# Fitting a nanobody loop to a RelE/StbE family toxin

This site posed a problem of mixed chemistry: a strand offering backbone hydrogen bonds lay beside helices where hydrophobic side chains mingled with charged ones. The target was a type II toxin-antitoxin mRNA interferase toxin of the RelE/StbE family, from Candidatus Collierbacteria, and the binder was a 125-residue nanobody.

Target sequence: MKITLSSKAERQYKSLGKAVQIITTKRIRDLGNGERIQEKKLSGYKDIFRTRVGDYRLVYKKTSTEVFIVLIGHRREIYRLLKDLF

Starting nanobody: DVQLVESGGGLVQPGGSLRLSCAASGRISSTNSFGWFRQAPGKAREFVVAITSSGTTKDAVSLEGRFTISRDNAKNTVYLQINSLRPEDTAVYYCASNQIDSRGLLGNENIYDYWGQGTLVTVSS

Backbone model:
Amino acid sequence: MKITLSSKAERQYKSLGKAVQIITTKRIRDLGNGERIQEKKLSGYKDIFRTRVGDYRLVYKKTSTEVFIVLIGHRREIYRLLKDLF
Amino acid sequence: DVQLVESGGGLVQPGGSLRLSCAASGRISSTNSFGWFRQAPGKAREFVVAITSSGTTKDAVSLEGRFTISRDNAKNTVYLQINSLRPEDTAVYYCASNQIDSRGLLGNENIYDYWGQGTLVTVSS
Repeated sequence: MKITLSSKAERQYKSLGKAVQIITTKRIRDLGNGERIQEKKLSGYKDIFRTRVGDYRLVYKKTSTEVFIVLIGHRREIYRLLKDLF
Repeated sequence: DVQLVESGGGLVQPGGSLRLSCAASGRISSTNSFGWFRQAPGKAREFVVAITSSGTTKDAVSLEGRFTISRDNAKNTVYLQINSLRPEDTAVYYCASNQIDSRGLLGNENIYDYWGQGTLVTVSS
């Protein structure tokens, strides 16, 4: 699957510590390879999902051919960030 | 798995040009992004240039545009054209690939999953 990040998600990735970047990259790759991961569909948002990366959350849309990373954020901030975006 | 093999390194004179190749094998898809990195003796590995699946490129600003990346998807090969070679360009050059097709991240080595063994470029004085 093609994997792309929003401009905001790119900035958020860059702000992560190196260890978190490596784990996040692995999780993103697992999504792109169609691996079974623990995800939740976010209520109130059309076709938006999230999964855990330690204390961080990865928020994304996916189709049969693409994964689009919308946000990467700390668990305590991620819902505020989503609200501000939509 | 992806295997990357660099070639085309060697000894060149200052002011010369060189073209490096990176042959990719395994599960390479048209959605992969590729980058070139280099490591001079005693220095940290640094970003050179990268290319997205769509052909959009990102250059290291400090290299003044002397490095051009291109890709040939039919041959599963990525190229690095190095022009106006300087002694400070002496390094081992590494090809790398990743599945994240985001131009803004291409300079960050932590997104690259697969790396070649490197090819040595020596610019004699």

Every structure here was computed, and each swap's effect was inferred from the modelled interface rather than measured. Numbering is sequential along each chain, with no antibody scheme.

The starting nanobody, the first working design, made its contacts through CDR3 residues between 99 and 113, apart from its CDR1 Thr31, which rested against target Lys2. All the swaps fell in CDR3.

## Glycine in place of Leu105

Relative to the working design, glycine in place of Leu105 was predicted to strongly disfavor complex formation. The leucine had lain against target Glu10, Tyr13 and Lys14, along one helix face. The candidate could not be placed reliably, probably because glycine left that surface uncovered and loosened the loop.

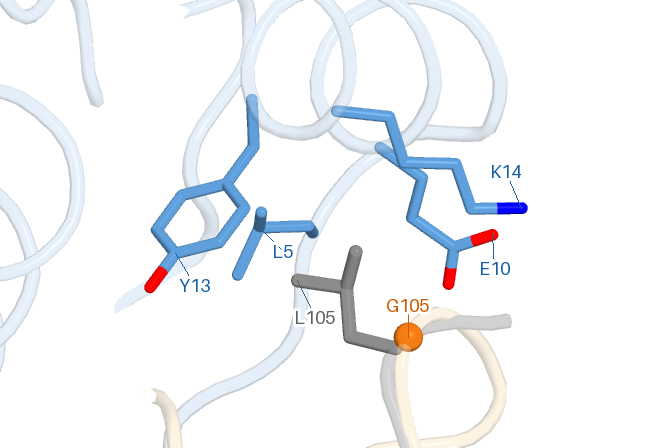
Glycine in place of Leu105, overlaid on the earlier pose, with the old side chain gray, the new residue orange and target Leu5, Glu10, Tyr13 and Lys14 blue. Dashes in these pictures mark polar contacts in a single prediction; only those that persist from model to model count as bonds in the text.

## Phenylalanine in place of Leu105

The candidate with phenylalanine in place of Leu105 lost heavily on predicted affinity. No dependable pose emerged. Phenylalanine is hydrophobic too, so its broad, rigid ring may simply not have fitted where leucine met the target helix.

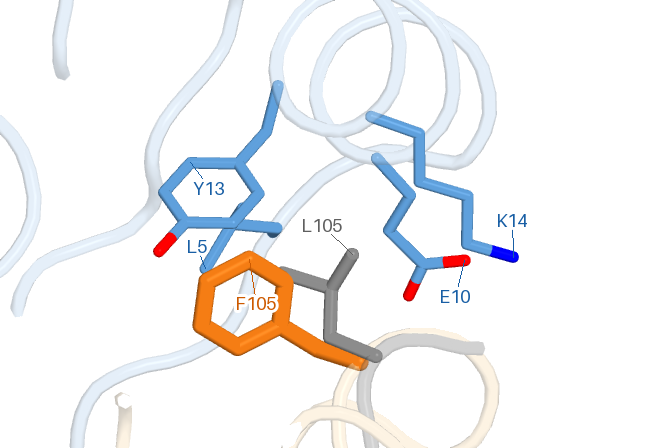
Phenylalanine in place of Leu105, with target Leu5, Glu10, Tyr13 and Lys14.

## Histidine in place of Gly104, arginine in place of Asn110

With histidine in place of Gly104 and arginine in place of Asn110, modelled binding got much worse. The glycine backbone had hydrogen-bonded to target Lys14, while the asparagine bonded to target Gln21 and touched Ile22. The new arrangement was uncertain. Crowding at 104 or positive charge near target Lys18 could have been responsible.

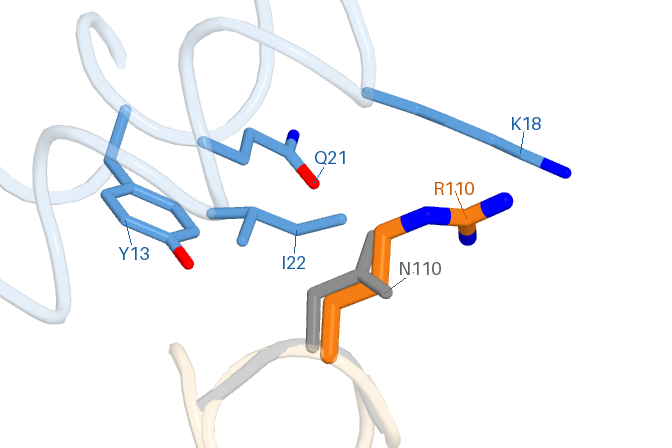
Arginine in place of Asn110, overlaid on the earlier pose beside target Lys18, Gln21 and Ile22.

## Serine in place of Gln99, lysine in place of Ser102

Serine in place of Gln99 with lysine in place of Ser102 seemed, in the prediction, to disfavor the complex sharply. Gln99 had hydrogen-bonded to target Asn33, and Ser102 to target Glu10 and the Leu5 backbone. Lysine might have been too long for the serine's niche, but with paired swaps and no trustworthy pose, that remained a guess.

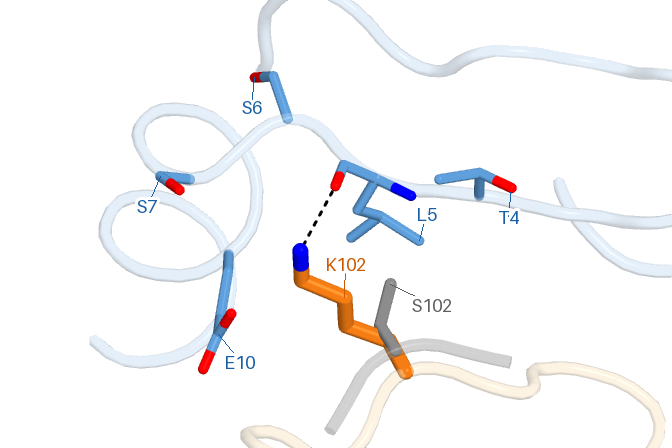
Lysine in place of Ser102, with target Thr4, Leu5 and Glu10.

## Phenylalanine in place of Ile100

Against the working design, phenylalanine in place of Ile100 roughly tied on predicted affinity. The ring kept isoleucine's contact with target Ile28 and also reached Leu5 and Thr25. Binder Asp101 gained a salt bridge to target Lys2, while binder Ser102 stopped packing against target Glu10. The position apparently had room for a ring without rewarding it, and isoleucine stayed.

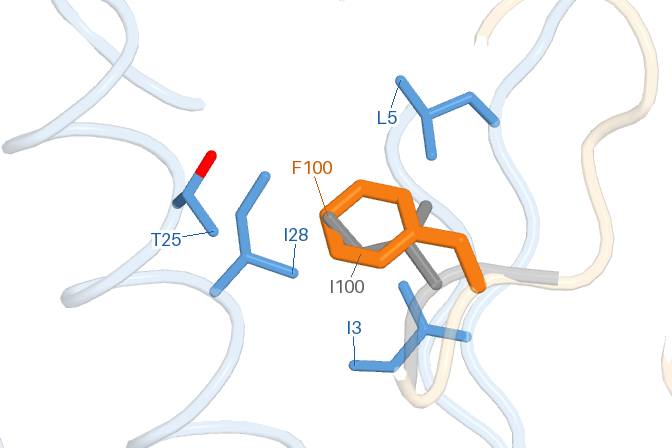
Phenylalanine in place of Ile100, with target Ile3, Leu5, Thr25 and Ile28.

## Threonine in place of Gln99, leucine in place of Ile100

When it came to threonine in place of Gln99 and leucine in place of Ile100, predicted binding got worse. Threonine lost the hydrogen bond to target Asn33 and only grazed Ile3. Leucine touched both target Ile3 and Ile28, but binder Ser102 lost its bond to the target Leu5 backbone. The missing hydrogen bonds may have outweighed the added packing.

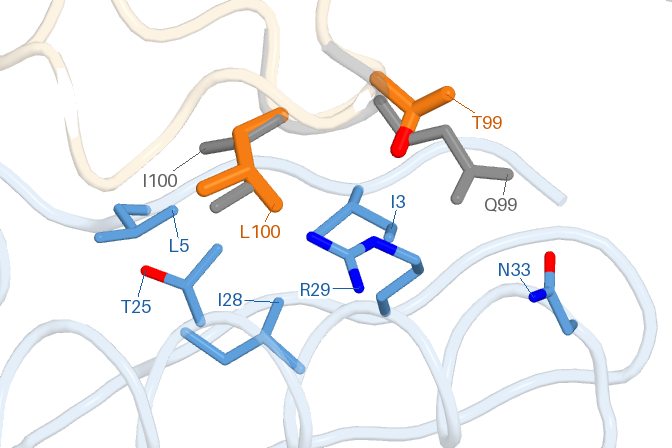
Threonine in place of Gln99 and leucine in place of Ile100, with target Ile3, Ile28 and Asn33.

## Histidine in place of Gly104, glutamate in place of Leu105

Histidine in place of Gly104 with glutamate in place of Leu105 was computed to strongly disfavor association. The pose was unresolved. Glutamate would have brought negative charge to where leucine lay against target Glu10, a plausible penalty, though the histidine could also have contributed.

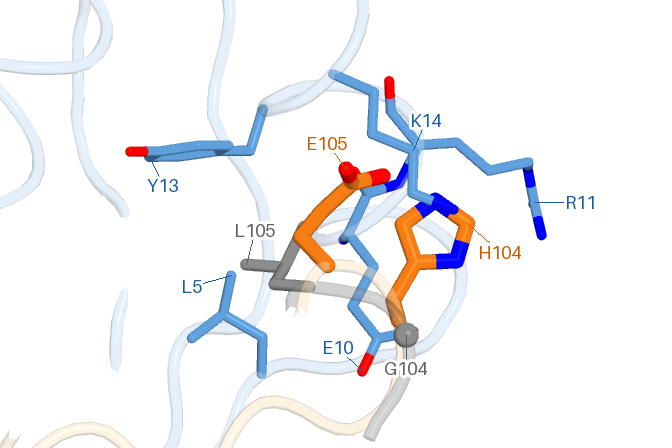
Histidine in place of Gly104 and glutamate in place of Leu105, overlaid on the earlier pose beside target Glu10, Tyr13 and Lys14.

## Isoleucine in place of both Leu105 and Asn110

The candidate with isoleucine in place of both Leu105 and Asn110 won on predicted affinity and became the working design. Ile105 kept the leucine's helix contacts and added target Leu5. Ile110 gave up the hydrogen bond to target Gln21 and packed against Lys18, Gln21 and Ile22, whose carbon-rich stretches can accommodate a hydrophobic partner. Binder residues 100 to 102 also gained packing along the target strand. Broader nonpolar contact probably helped, though neither swap could be credited alone.

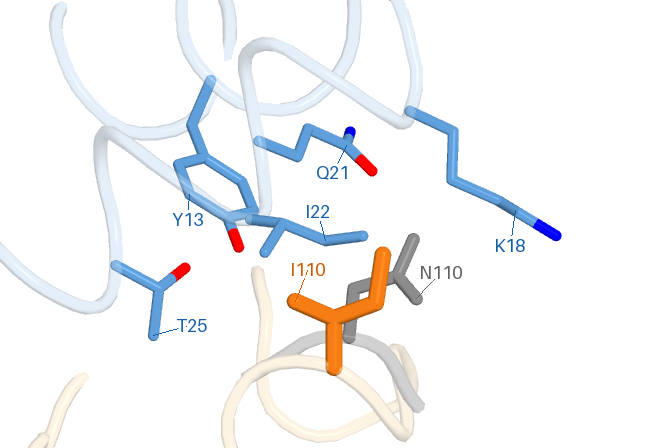
Isoleucine in place of Asn110, with target Lys18, Gln21 and Ile22.

## Threonine in place of Ile105, tyrosine in place of Ile110

With threonine in place of Ile105 and tyrosine in place of Ile110, expected binding fell far below that of the new working design. No reliable complex emerged. Threonine would have offered less hydrophobic surface to target Leu5 and Tyr13, and tyrosine more bulk near Ile22, so either could have hurt.

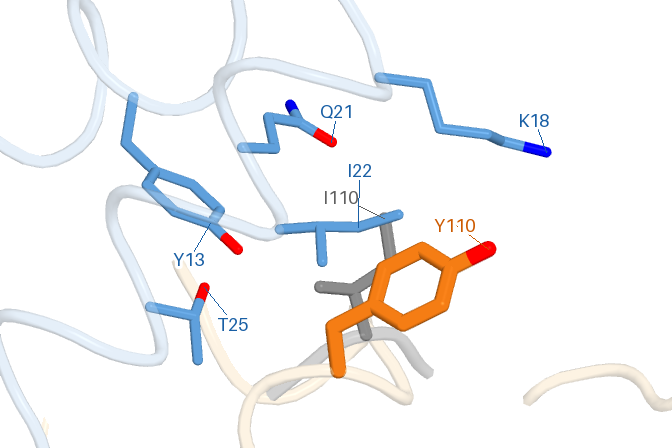
Tyrosine in place of Ile110, with target Lys18, Gln21 and Ile22.

## Asparagine in place of Gly104, tryptophan in place of Ile110

Asparagine in place of Gly104 with tryptophan in place of Ile110 appeared to disfavor the modelled complex. Asparagine bonded to target Glu10 but lacked glycine's backbone bond to Lys14. Tryptophan kept the isoleucine's packing partners and added hydrogen bonds to target Tyr13 and Arg29. However, binder Ile105 lost contact with target Glu10, and binder Asn108 its bond to target Gln21, suggesting that the larger residues unsettled their neighbors.

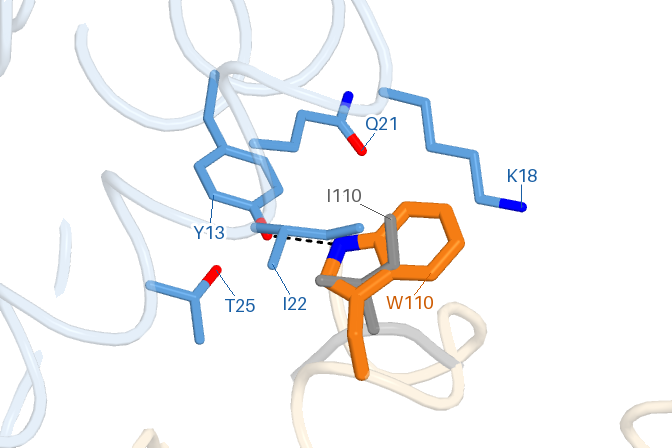
Tryptophan in place of Ile110, with target Tyr13, Lys18, Gln21 and Ile22.

## Tryptophan in place of Ser102, phenylalanine in place of Ile105

The candidate with tryptophan in place of Ser102 and phenylalanine in place of Ile105 lost by a wide margin on computed affinity. Its placement was uncertain. Both original residues had touched target Leu5 and Glu10, and two aromatic side chains probably overfilled that shared space.

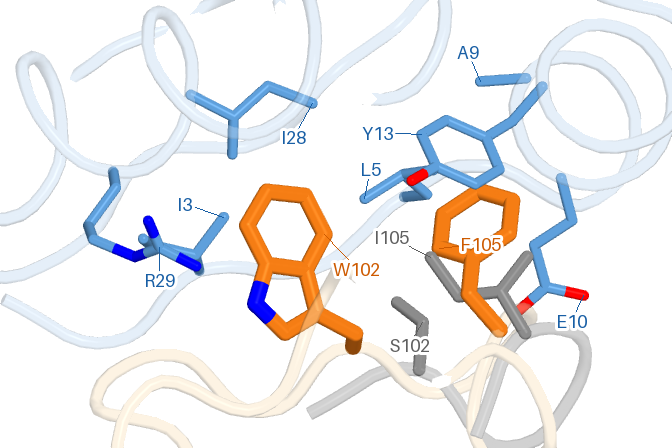
Tryptophan in place of Ser102 and phenylalanine in place of Ile105, overlaid on the earlier pose beside target Leu5, Glu10 and Tyr13.

## Tryptophan in place of Asp113

With tryptophan in place of Asp113, predicted binding got better, and the swap joined the working design. Aspartate had formed a salt bridge with target Arg29. Tryptophan still lay against that arginine and also reached target Ile3 and Thr25, while binder Gln99 gained a bond to the target Gly32 backbone. The indole's wide surface apparently repaid the loss of the charge pair and of backbone hydrogen bonds elsewhere.

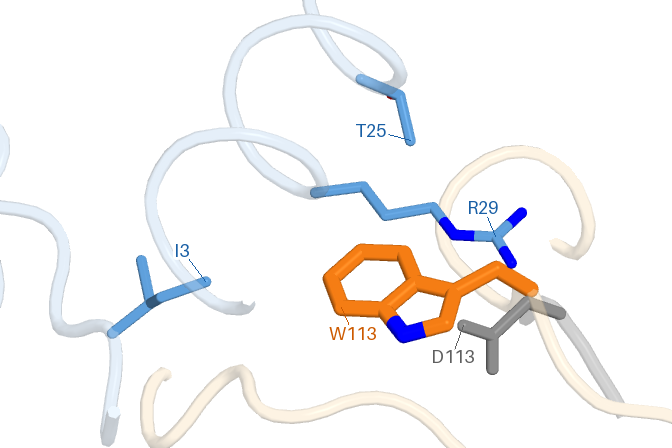
Tryptophan in place of Asp113, with target Ile3, Thr25 and Arg29.

## Tryptophan in place of Ser102

Relative to the updated working design, tryptophan in place of Ser102 was predicted to strongly disfavor complex formation. It added contact with target Tyr13 but lost serine's bond to the Leu5 backbone. Although binder Arg103 and Gly104 gained hydrogen bonds, binder Gln99 lost those to target Met1, Ile3 and Gly32. The bulk seemed to have pried that end of the loop away.

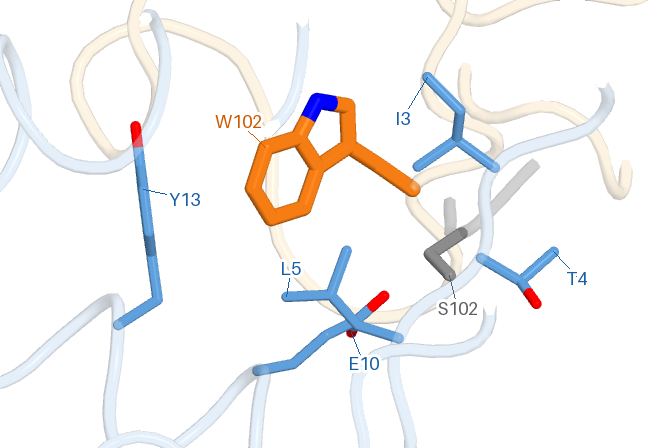
Tryptophan in place of Ser102, with target Leu5, Glu10 and Tyr13.

## Asparagine in place of Gln99

Asparagine in place of Gln99 lost to the working design on predicted affinity. Backbone pairing with target Ile3 survived, but the bonds to the Met1 and Gly32 backbones disappeared. The same amide, on a chain one carbon shorter, presumably could not reach them.

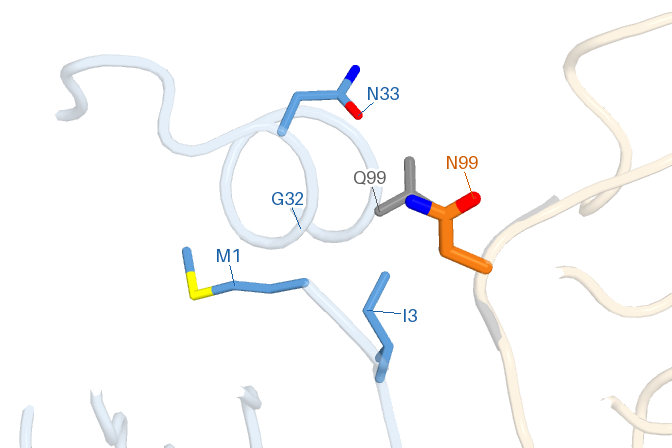
Asparagine in place of Gln99, with target Met1, Ile3 and Gly32.

## Glycine in place of Ile110

As for glycine in place of Ile110, modelled binding weakened. Packing against target Lys18, Gln21 and Ile22 gave way to a faint touch on Thr25, and binder Asn108 lost its bond to target Gln21. This suggested that the isoleucine side chain contributed in its own right.

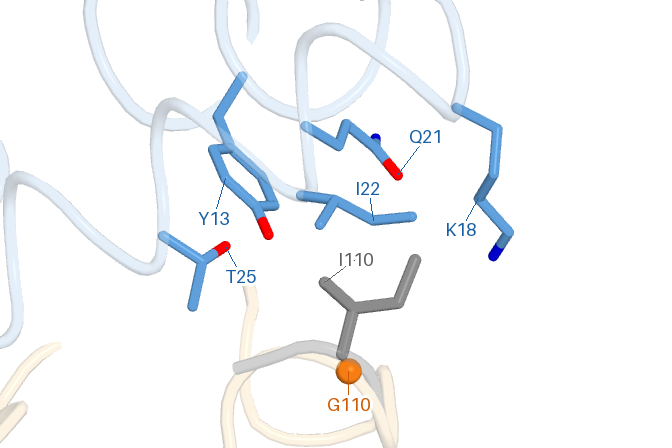
Glycine in place of Ile110, with target Lys18, Gln21, Ile22 and Thr25.

## Methionine in place of Ile111

Methionine in place of Ile111 was computed to disfavor the complex. Both residues touched target Tyr13 and Thr25, so direct contacts did not explain the result. The cost may have been indirect, since binder Ile100, Ser102 and Ile105 lost packing against target Ile28, Glu10 and Tyr13, respectively.

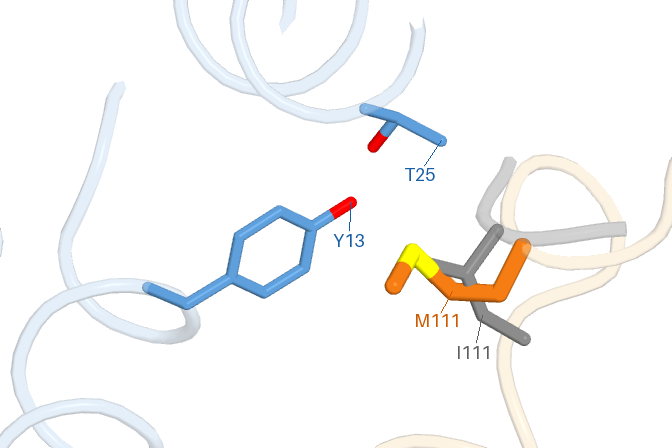
Methionine in place of Ile111, with target Tyr13 and Thr25.

## Tyrosine in place of Trp113

The candidate with tyrosine in place of Trp113 fell behind on expected affinity. Tyrosine held on to target Arg29 but not Ile3 or Thr25, supporting the idea that tryptophan's value lay in spanning strand and helix.

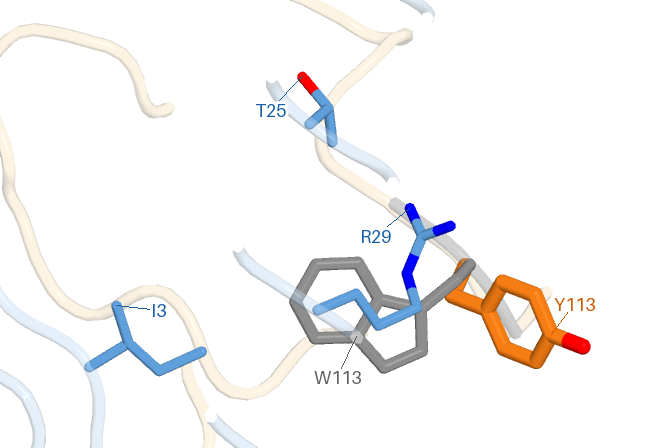
Tyrosine in place of Trp113, with target Ile3, Thr25 and Arg29.

## Leucine in place of both Ile100 and Ser102

With leucine in place of both Ile100 and Ser102, predicted binding got much worse. No convincing pose remained. Ile100 had rested on target Ile3 and Ile28, and Ser102 had bonded to the target Leu5 backbone, which a leucine side chain cannot do. That loss fitted the other results at 102, although this pair did not isolate it.

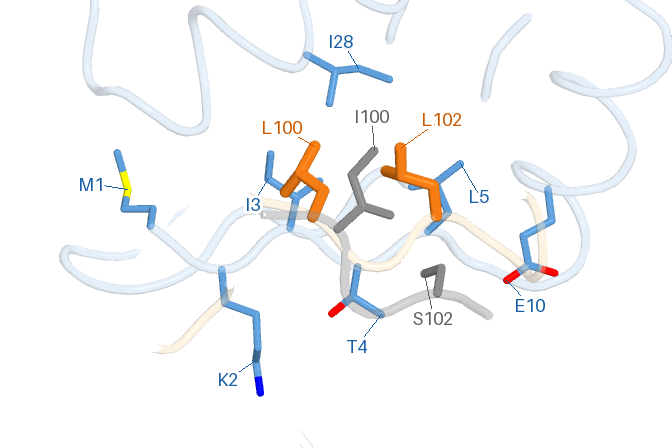
Leucine in place of Ile100 and Ser102, overlaid on the earlier pose beside target Ile3, Leu5, Glu10 and Ile28.

## The design with Ile105, Ile110 and Trp113

The best design carried isoleucine in place of both Leu105 and Asn110, and tryptophan in place of Asp113. It ranked far above the start in the predictions, with a confidently modelled interface.

Final nanobody: DVQLVESGGGLVQPGGSLRLSCAASGRISSTNSFGWFRQAPGKAREFVVAITSSGTTKDAVSLEGRFTISRDNAKNTVYLQINSLRPEDTAVYYCASNQIDSRGILGNEIIYWYWGQGTLVTVSS

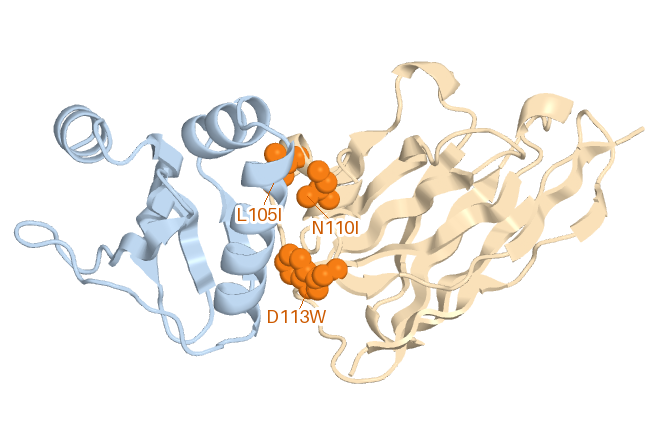
The whole final complex, with the target pale blue, the nanobody pale orange and the side chains changed from the start as orange spheres.

Along the target strand, the predictions favored precise hydrogen bonding. Binder residues 99 and 101 paired with the target Ile3 backbone, and binder Asp101 formed a salt bridge with target Lys2. Glutamine's reach was preferred at 99 and serine's small hydroxyl at 102, while 100 accepted isoleucine or phenylalanine.

Against the helices, they favored branched aliphatic side chains at binder positions 105, 110 and 111, and tryptophan at 113. They argued against shortening 99, enlarging 102, putting glycine or phenylalanine at 105, stripping 110 to glycine, or using methionine at 111 or tyrosine at 113. Glycine looked safest at 104, though it was only ever changed alongside another residue.